Engineer: The target is a DUF6916 domain-containing protein from an unclassified Rhodanobacter, possibly just one domain of it. Its sequence is: MSYLELHHFLPHLNEIFASSYNDEPVAFILVEATPLGMTSASRQPFSLLFFCERAEVMPQSLYQLRHSIMGDFAIFMVPIARQANGFIYQAVFN

The starting antibody Fv, with heavy chain (HC) and light chain (LC), is: VH: EVQLVESGGGLVKPGGSLKLSCAASGFTFGILWMSWVRQTPEKRLEWVAMIRQILNKKYYPDSVKGRFTISRDNAKNTLYLQMSSLRSEDTAMYYCARAGKGNSGDYWGQGTLVTVSA VL: DIQMTQSPASQSASLGESVTITCLASQTVDYGVAWYQQKPGKSPQLLIYAANNLEDGVPSRFSGSGSGTKFSFKISSLQAEDFVSYYCQQTLYPPYTFGGGTKLEIK

The predicted pose of the binder on its target:
């Protein structure tokens, strides 16, 4: 997928997007997919929030994600919060 | 085993107050958005409050803004709706709901009945 | 807030027939629409999410379609248990508003 839109992610809330960090498997769970404002532009900006259960936060980085339906893609994510027993990471698409 | 159990409904006079609770279990509380939805005697479903828990952002329609407050206690896995200045049109079955795929309400409680009557 | 105009408000049909229920959004909601079934005395139950995706365990006679502002929900080959109420909801822009509902009655 070279062009990702909000509607590609909406069906996959609460699904696992597999990745790795320092050669360890990690799981990013998609927990929010929301538009960033209302627009008539041809492309809707949007935000994704992922939850990853870990003791320690992972840095902002480009992560390689794998999903059974959406395939493989790279996504830039920033840790934005500690929540429950893990961390929340945000990706923004313009 | 996702469970949502509402409580705190009852009969109240106009101008009164009531606090509803929604006990949650079977999922990680405090991550997904949650909402209160009511069903009127005419069977209309009306959204009345939502909390996006990660961002701690709360939303209300104009019909209840200033009168209803959504809140949570993450230690008790419980969502609340504080209702004040109640009116007869607030009479409804009140449900709590959890976000699922497509931003839908994928799990709903059984509801708790609020009756506002003189 | 986005208004969801659901029609018809009620519909009569016979067993084995097909029915279509429509929701119109006051502005584009892309694919952000859910459809719910509600049986008497029960809470709403999710059937369709993201306009056209069947929730697990929902029979294939239920389907959804549309995008943007116009959405359709179809029940093919109506069964006795299908004569209950149905609601649409837009799920793209908070607050996530509902349509007015459709009561399906056996003829």
């Amino acid at each position: 997928m070279s062009y990702l839109e909000l509607h590609h992610f909406l069906p996959h809330l609460n699904e696992i997007f597999a990745s790795s960090y320092n050669d360890e498997p990690v799981a990013f769970i998609l927990v929010e997919a929301t538009p960033l404002g209302m627009t008539s532009a041809s492309r809707q900006p949007f935000s994704l929030l992922f939850f990853c259960e870990r003791a320690e936060v992972m840095p902002q980085s480009l992560y390689q994600l794998r999903h059974s339906i959406m395939g493989d893609f790279a996504i830039f994510m920033v840790p934005i919060a500690r929540q429950a027993n893990g961390f929340i990471y945000q990706a923004v698409f313009n | 085993e996702v469970q949502l159990v509402e409580s705190g409904g009852g009969l109240v006079k106009p101008g009164g107050s009531l606090k509803l609770s929604c006990a949650a279990s079977g999922f990680t509380f405090g991550i997904l958005w949650m909402s209160w939805v009511r069903q009127t005697p005419e069977k209309r479903l009306e959204w009345v409050a939502m909390i996006r828990q990660i961002l701690n952002k709360k939303y209300y329609p104009d019909s209840v803004k200033g009168r209803f407050t959504i809140s949570r206690d993450n230690a008790k896995n419980t969502l609340y709706l504080q209702m004040s200045s109640l009116r007869s049109e607030d009479t409804a079955m009140y449900y709590c709901a959890r976000a699922g795929k497509g931003n839908s309400g994928d799990y709903w409680g059984q509801g708790t009945l609020v009756t506002v009557s003189a | 807030d986005i208004q969801m105009t659901q029609s018809p408000a009620s519909q009569s049909a016979s067993l084995g027939e097909s029915v279509t229920i429509t929701c119109l959004a006051s502005q584009t909601v892309d694919y952000g629409v859910a459809w719910y079934q509600q049986k008497p005395g029960k809470s709403p139950q999710l059937l369709i999410y993201a306009a056209n995706n069947l929730e697990d365990g929902v029979p294939s006679r239920f389907s959804g379609s549309g995008s943007g502002t116009k959405f359709s929900f179809k029940i093919s080959s109506l069964q006795a248990e299908d004569f209950v109420s149905y609601y649409c909801q837009q799920t793209l822009y908070p607050p996530y508003t509902f349509g007015g509902g459709t009561k399906l009655e056996i003829k």

Where does it sit?

Analyst: The LC meets the target's helix around L6 and H7, plus nearby P11 and P35, while the HC reaches strand residues including V31, E32 and F51. Numbering is sequential along each chain, and residues without HC or LC are the target's. All structures and outcomes here are computed, with none measured experimentally.

Engineer: With the start as our incumbent, the best design so far, what does HC G30S/G102I with LC N53F do?

Analyst: It is strongly disfavored by the calculation. HC S30 keeps the backbone hydrogen bond to Q83, and LC F53 stays against P11. In CDR-H3, HC I102 trades glycine's backbone bond with L10 for nonpolar contact with L10 and L13, and HC K101 loses its salt bridge to E15. Those polar losses may outweigh the packing.

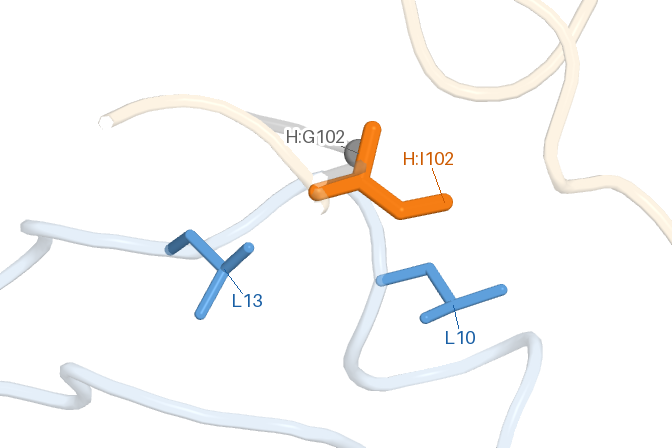
HC G102I beside target L10 and L13, with the old side chain gray, the new one orange and target residues blue. Throughout, dashed lines are the polar contacts of just the one model drawn; the text counts only contacts that most of the models share.

Engineer: What about HC R98S with LC L92W?

Analyst: The calculation is indifferent, so the incumbent stays. HC S98 gives up a marginal touch on N14. In CDR-L3, LC W92 keeps L6 and exchanges P35 for H7 and L10, apparently an even trade.

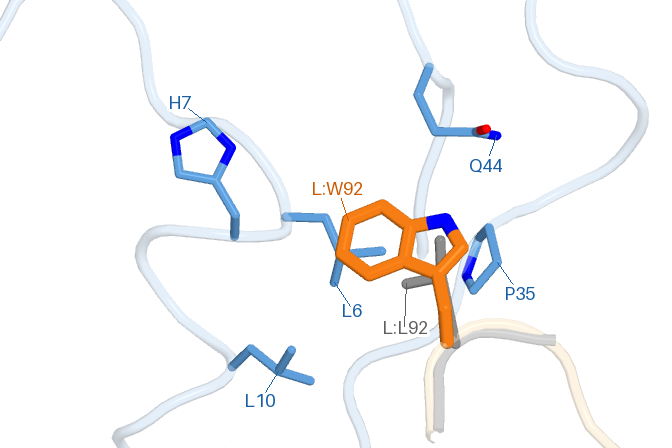
LC L92W with target L6, H7, L10, P35 and Q44.

Engineer: And LC D30G/A50L/L92I?

Analyst: That is heavily disfavored. LC L50 adds L10 to its P11 contact, but LC I92 loses L6, LC G30 no longer grazes H7, and the HC K101 salt bridge breaks. Bulk in CDR-L2 may disturb the fit.

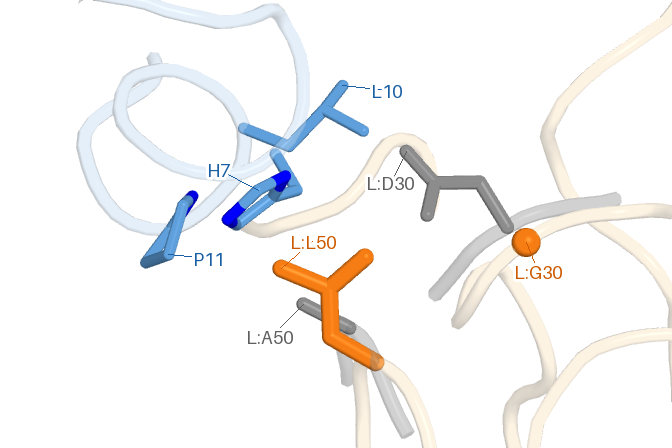
LC A50L and D30G near target H7, L10 and P11.

Engineer: How does HC G30N with LC D30S fare?

Analyst: It comes out level. HC N30 keeps the bond to Q83, which needs only backbone, and adds contact with A84. LC S30 brushes H7 as the aspartate does.

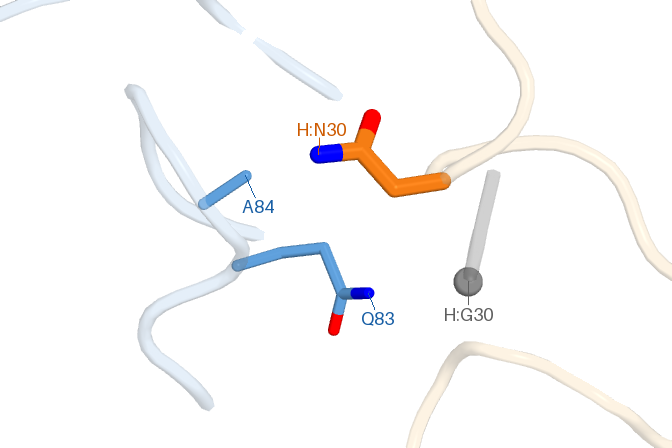
HC G30N beside target Q83 and A84.

Engineer: What happens with HC D106P and LC Y31W/Y93W?

Analyst: The calculation disfavors it. HC P106 drops a faint N14 contact, and LC W31 still leans on H7. LC W93 keeps P35 and swaps M38 for G37, but loses tyrosine's hydrogen bond to Q44, a possible cost of removing the hydroxyl.

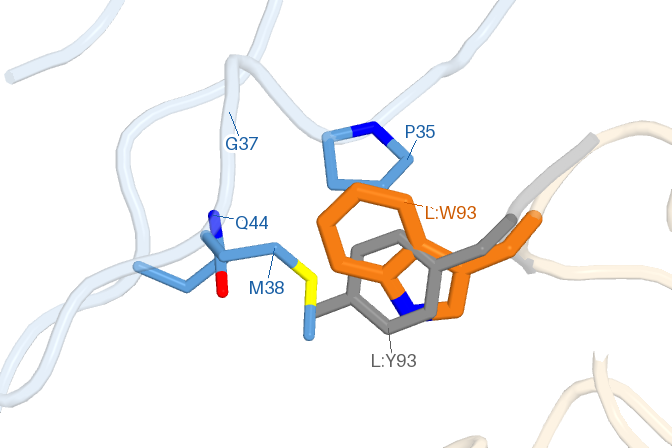
LC Y93W with target P35, G37, M38 and Q44.

Engineer: What about HC F29S/L32F?

Analyst: This design is favored and becomes the incumbent. In CDR-H1, HC F32 rests against N14, which leucine only grazes, while position HC 29 has no steady contact either way. The pose shifts: HC R52 now hydrogen bonds to N14 and the V31 backbone, as HC G30 releases Q83 and HC I31 leaves V31 and F51. Better engagement of N14 may explain the gain, though neither mutation is isolated.

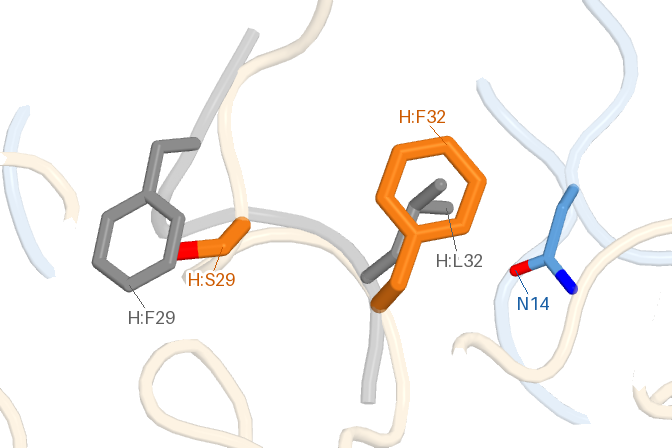
HC L32F and F29S with target N14, the old binder overlaid on the new pose.

Engineer: From there, how does HC F32L/G100Y with LC N53H do?

Analyst: It is neither favored nor disfavored. HC L32 also reaches N14 in this pose, so the ring seems dispensable here. HC Y100 keeps its backbone bond to N14 and adds packing, but HC A99 loses its own bond there. LC H53 stays on P11.

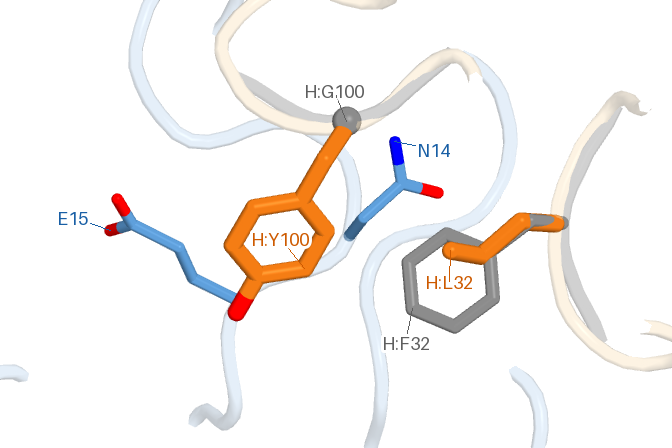
HC G100Y and F32L near target N14 and E15.

Engineer: And HC K58I/G100Y with LC Y31R?

Analyst: The result is a tie, leaving the incumbent in place. LC R31 adds a hydrogen bond to the existing H7 contact, and HC 58 stays off the target. With HC Y100 against N14, the HC A99 bond again disappears, perhaps cancelling a gain.

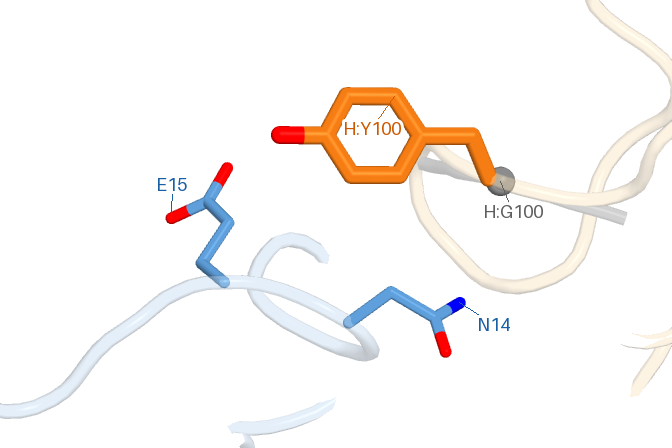
HC G100Y beside target N14 and E15.

Engineer: What about HC K58I with LC Y31R/N53H?

Analyst: The calculation favors it, and all three mutations carry forward. In CDR-L1, LC R31 lies along H7 and hydrogen bonds to it, as suits a long chain with a polar tip. LC H53 keeps P11, and HC I58 has no lasting contact. Unlike the last two designs, this one retains HC G100 and the HC A99 bond, which may let a benefit show.

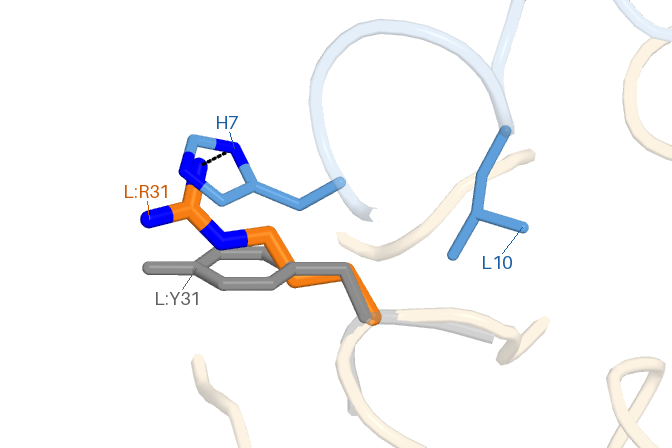
LC Y31R with target H7 and L10.

Engineer: How does HC R52I/G102I/N103Q compare?

Analyst: It is sharply disfavored. HC I52 cannot make arginine's side-chain hydrogen bonds to N14 and V31, and the longer HC Q103 loses asparagine's bond to N14. HC I102 presses on L10, while HC A99 and HC G100 release N14. Dismantling that polar network is the likely cost.

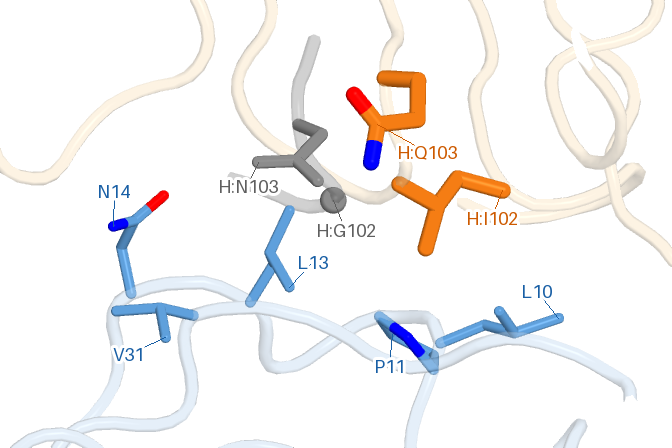
HC G102I and N103Q with target L10, P11, L13, N14 and V31.

Engineer: And LC D30K/R31P/Y49D?

Analyst: Strongly disfavored by the calculation. LC K30 merely skims L10, whereas aspartate sits against L6, H7 and L10. LC P31 exchanges H7 for L10 and P11, and framework residue LC D49 lacks tyrosine's contact with P11. The hold on the helix appears to loosen.

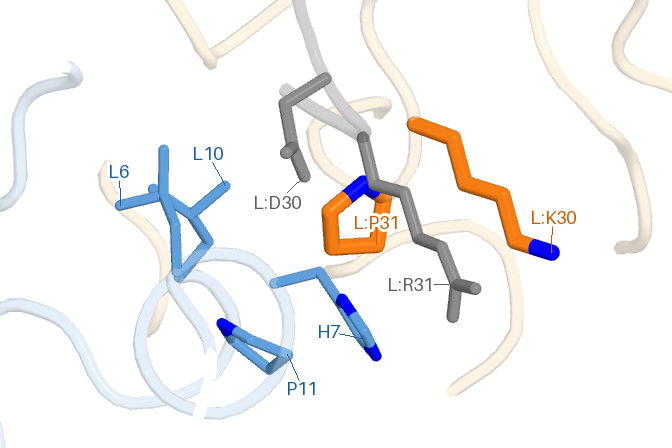
LC R31P and D30K near target L6, H7, L10 and P11.

Engineer: What does HC R52Y with LC R31K/H53F do?

Analyst: The calculation disfavors it by a wide margin. HC Y52 preserves the V31 interactions but lets go of N14, as do the hydrogen bonds from HC A99, HC G100 and HC N103. LC K31 touches H7 without bonding, and LC F53 remains on P11. Keeping these nonpolar contacts seems insufficient.

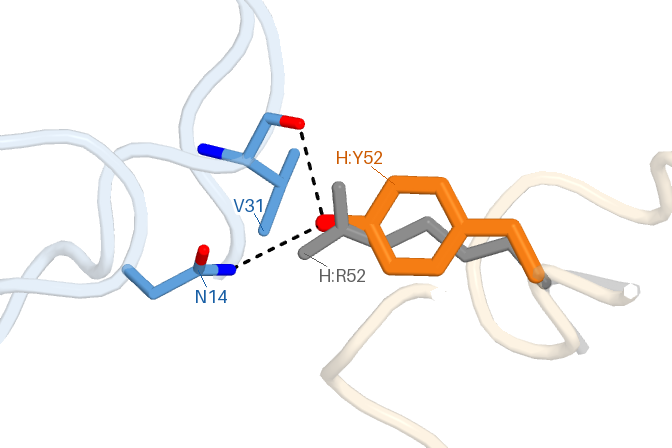
HC R52Y beside target N14 and V31.

Engineer: How about HC G102T with LC R31K/G32H?

Analyst: It is heavily disfavored. HC T102 gains P11 and a backbone bond with L13, and LC H32 settles against L10. However, LC K31 leaves H7, and HC F32 and HC A99 lose N14. Side chains replacing these glycines may push neighboring loops out of position.

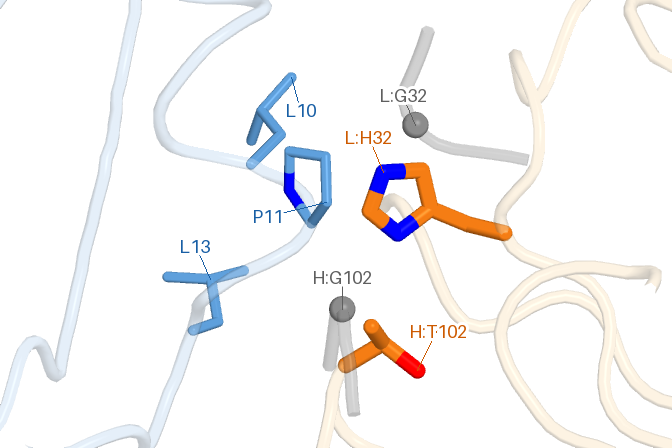
HC G102T and LC G32H with target L10, P11 and L13.

Engineer: And HC F32P/L55A?

Analyst: That design is strongly disfavored. HC P32 loses N14, and HC A55 gives up light contacts with V31, E32, L49 and I88. These losses look small for the outcome, so proline may also distort CDR-H1.

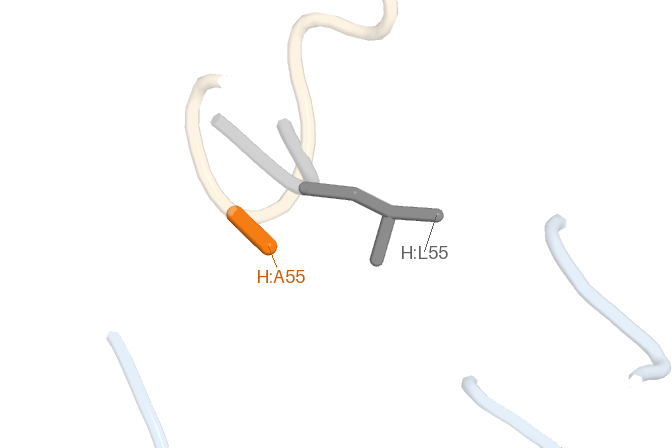
HC L55A, the old binder overlaid on the new pose, with no target residue close enough to draw.

Engineer: What about HC L55I/K101P with LC A50L?

Analyst: The calculation sharply disfavors it. HC I55 keeps leucine's faint contacts, HC P101 no longer brushes L13, and LC L50 spreads from P11 to L10. HC N103 loses L13 and N14, and LC D30 loses L6, suggesting a reshaped CDR-H3 or crowding at the helix.

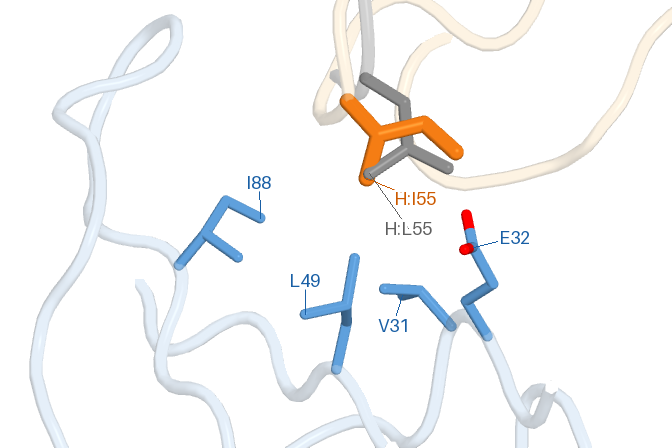
HC L55I near target V31, E32, L49 and I88.

Engineer: How does HC L55V/N103W with LC D30V fare?

Analyst: It is strongly disfavored, and its placement is too uncertain to read contacts from. Tryptophan may be too large where HC N103 meets L13 and N14, but the changes at HC L55 near V31 and LC D30 on the helix could also matter.

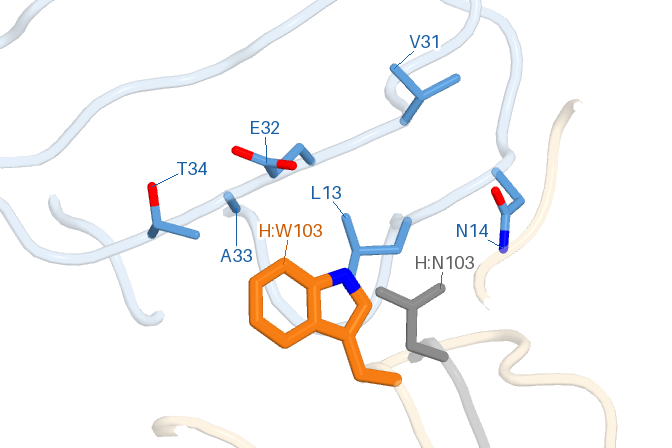
HC N103W with target L13, N14, V31, E32, A33 and T34.

Engineer: And HC F32Q with LC A50M/H53F?

Analyst: The calculation heavily disfavors this one. HC Q32 still meets N14, LC F53 keeps P11, and LC M50 extends from P11 to H7 and L10. HC R52 gains a salt bridge with E32, but it and HC A99 lose their N14 bonds, apparently a poor exchange.

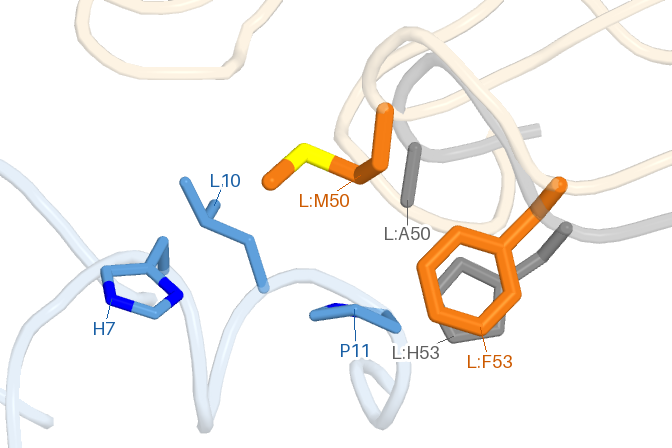
LC A50M and H53F beside target H7, L10 and P11.

Engineer: What about HC G102I with LC Y49H/A50D?

Analyst: It is disfavored by a large margin. HC I102 gains firmer contact with L10 and P11 and a backbone bond with L13, yet HC F32 and HC A99 lose N14. LC H49 leaves P11, and LC D50 puts a charge against that nonpolar ring, probably an unsuitable pairing.

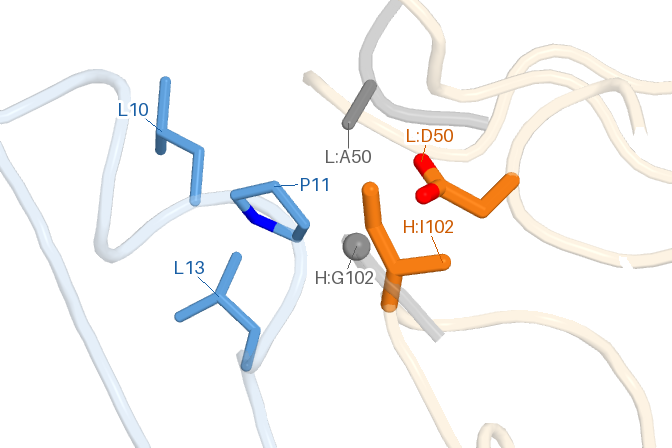
HC G102I and LC A50D with target L10, P11 and L13.

Engineer: Which design is best overall?

Analyst: The incumbent, carrying HC F29S/L32F/K58I and LC Y31R/N53H. It is strongly favored over the start, with a confidently predicted interface. Its sequence is: VH: EVQLVESGGGLVKPGGSLKLSCAASGFTSGIFWMSWVRQTPEKRLEWVAMIRQILNKIYYPDSVKGRFTISRDNAKNTLYLQMSSLRSEDTAMYYCARAGKGNSGDYWGQGTLVTVSA VL: DIQMTQSPASQSASLGESVTITCLASQTVDRGVAWYQQKPGKSPQLLIYAANHLEDGVPSRFSGSGSGTKFSFKISSLQAEDFVSYYCQQTLYPPYTFGGGTKLEIK

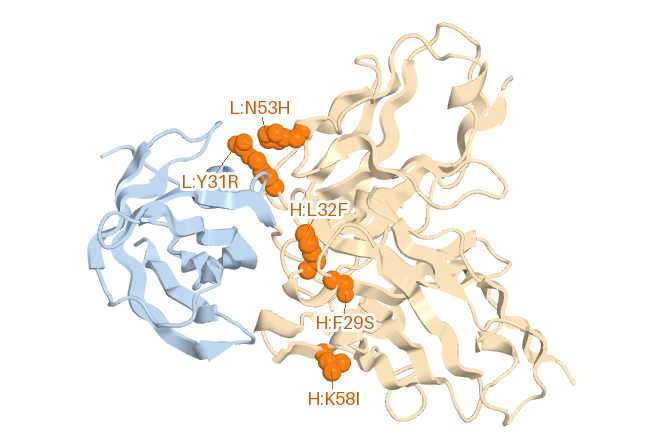
The whole final complex, with the target pale blue, the binder pale orange and side chains differing from the start as orange spheres.

Engineer: So what does this target want from a binder?

Analyst: The predictions favor surrounding N14 with hydrogen bonds from HC R52, HC N103 and the backbones of HC A99 and HC G100, with phenylalanine or leucine at HC 32 alongside. On the strands, they favor nonpolar HC I54 against V31 and F51, and positive HC K57 paired with E32. At the helix, they favor LC D30 and an arginine at LC 31 bonding to H7. LC Y49, LC A50 and LC H53 cover P11, while LC L92 and LC Y93 offer nonpolar surfaces to P35.

The predictions argue against replacing HC G102, enlarging LC A50, or putting phenylalanine at LC 53, lysine at LC 31 or proline in these loops. Each appears only alongside other mutations, so individual blame is uncertain. Extra contact is generally disfavored when it comes at the expense of the network around N14.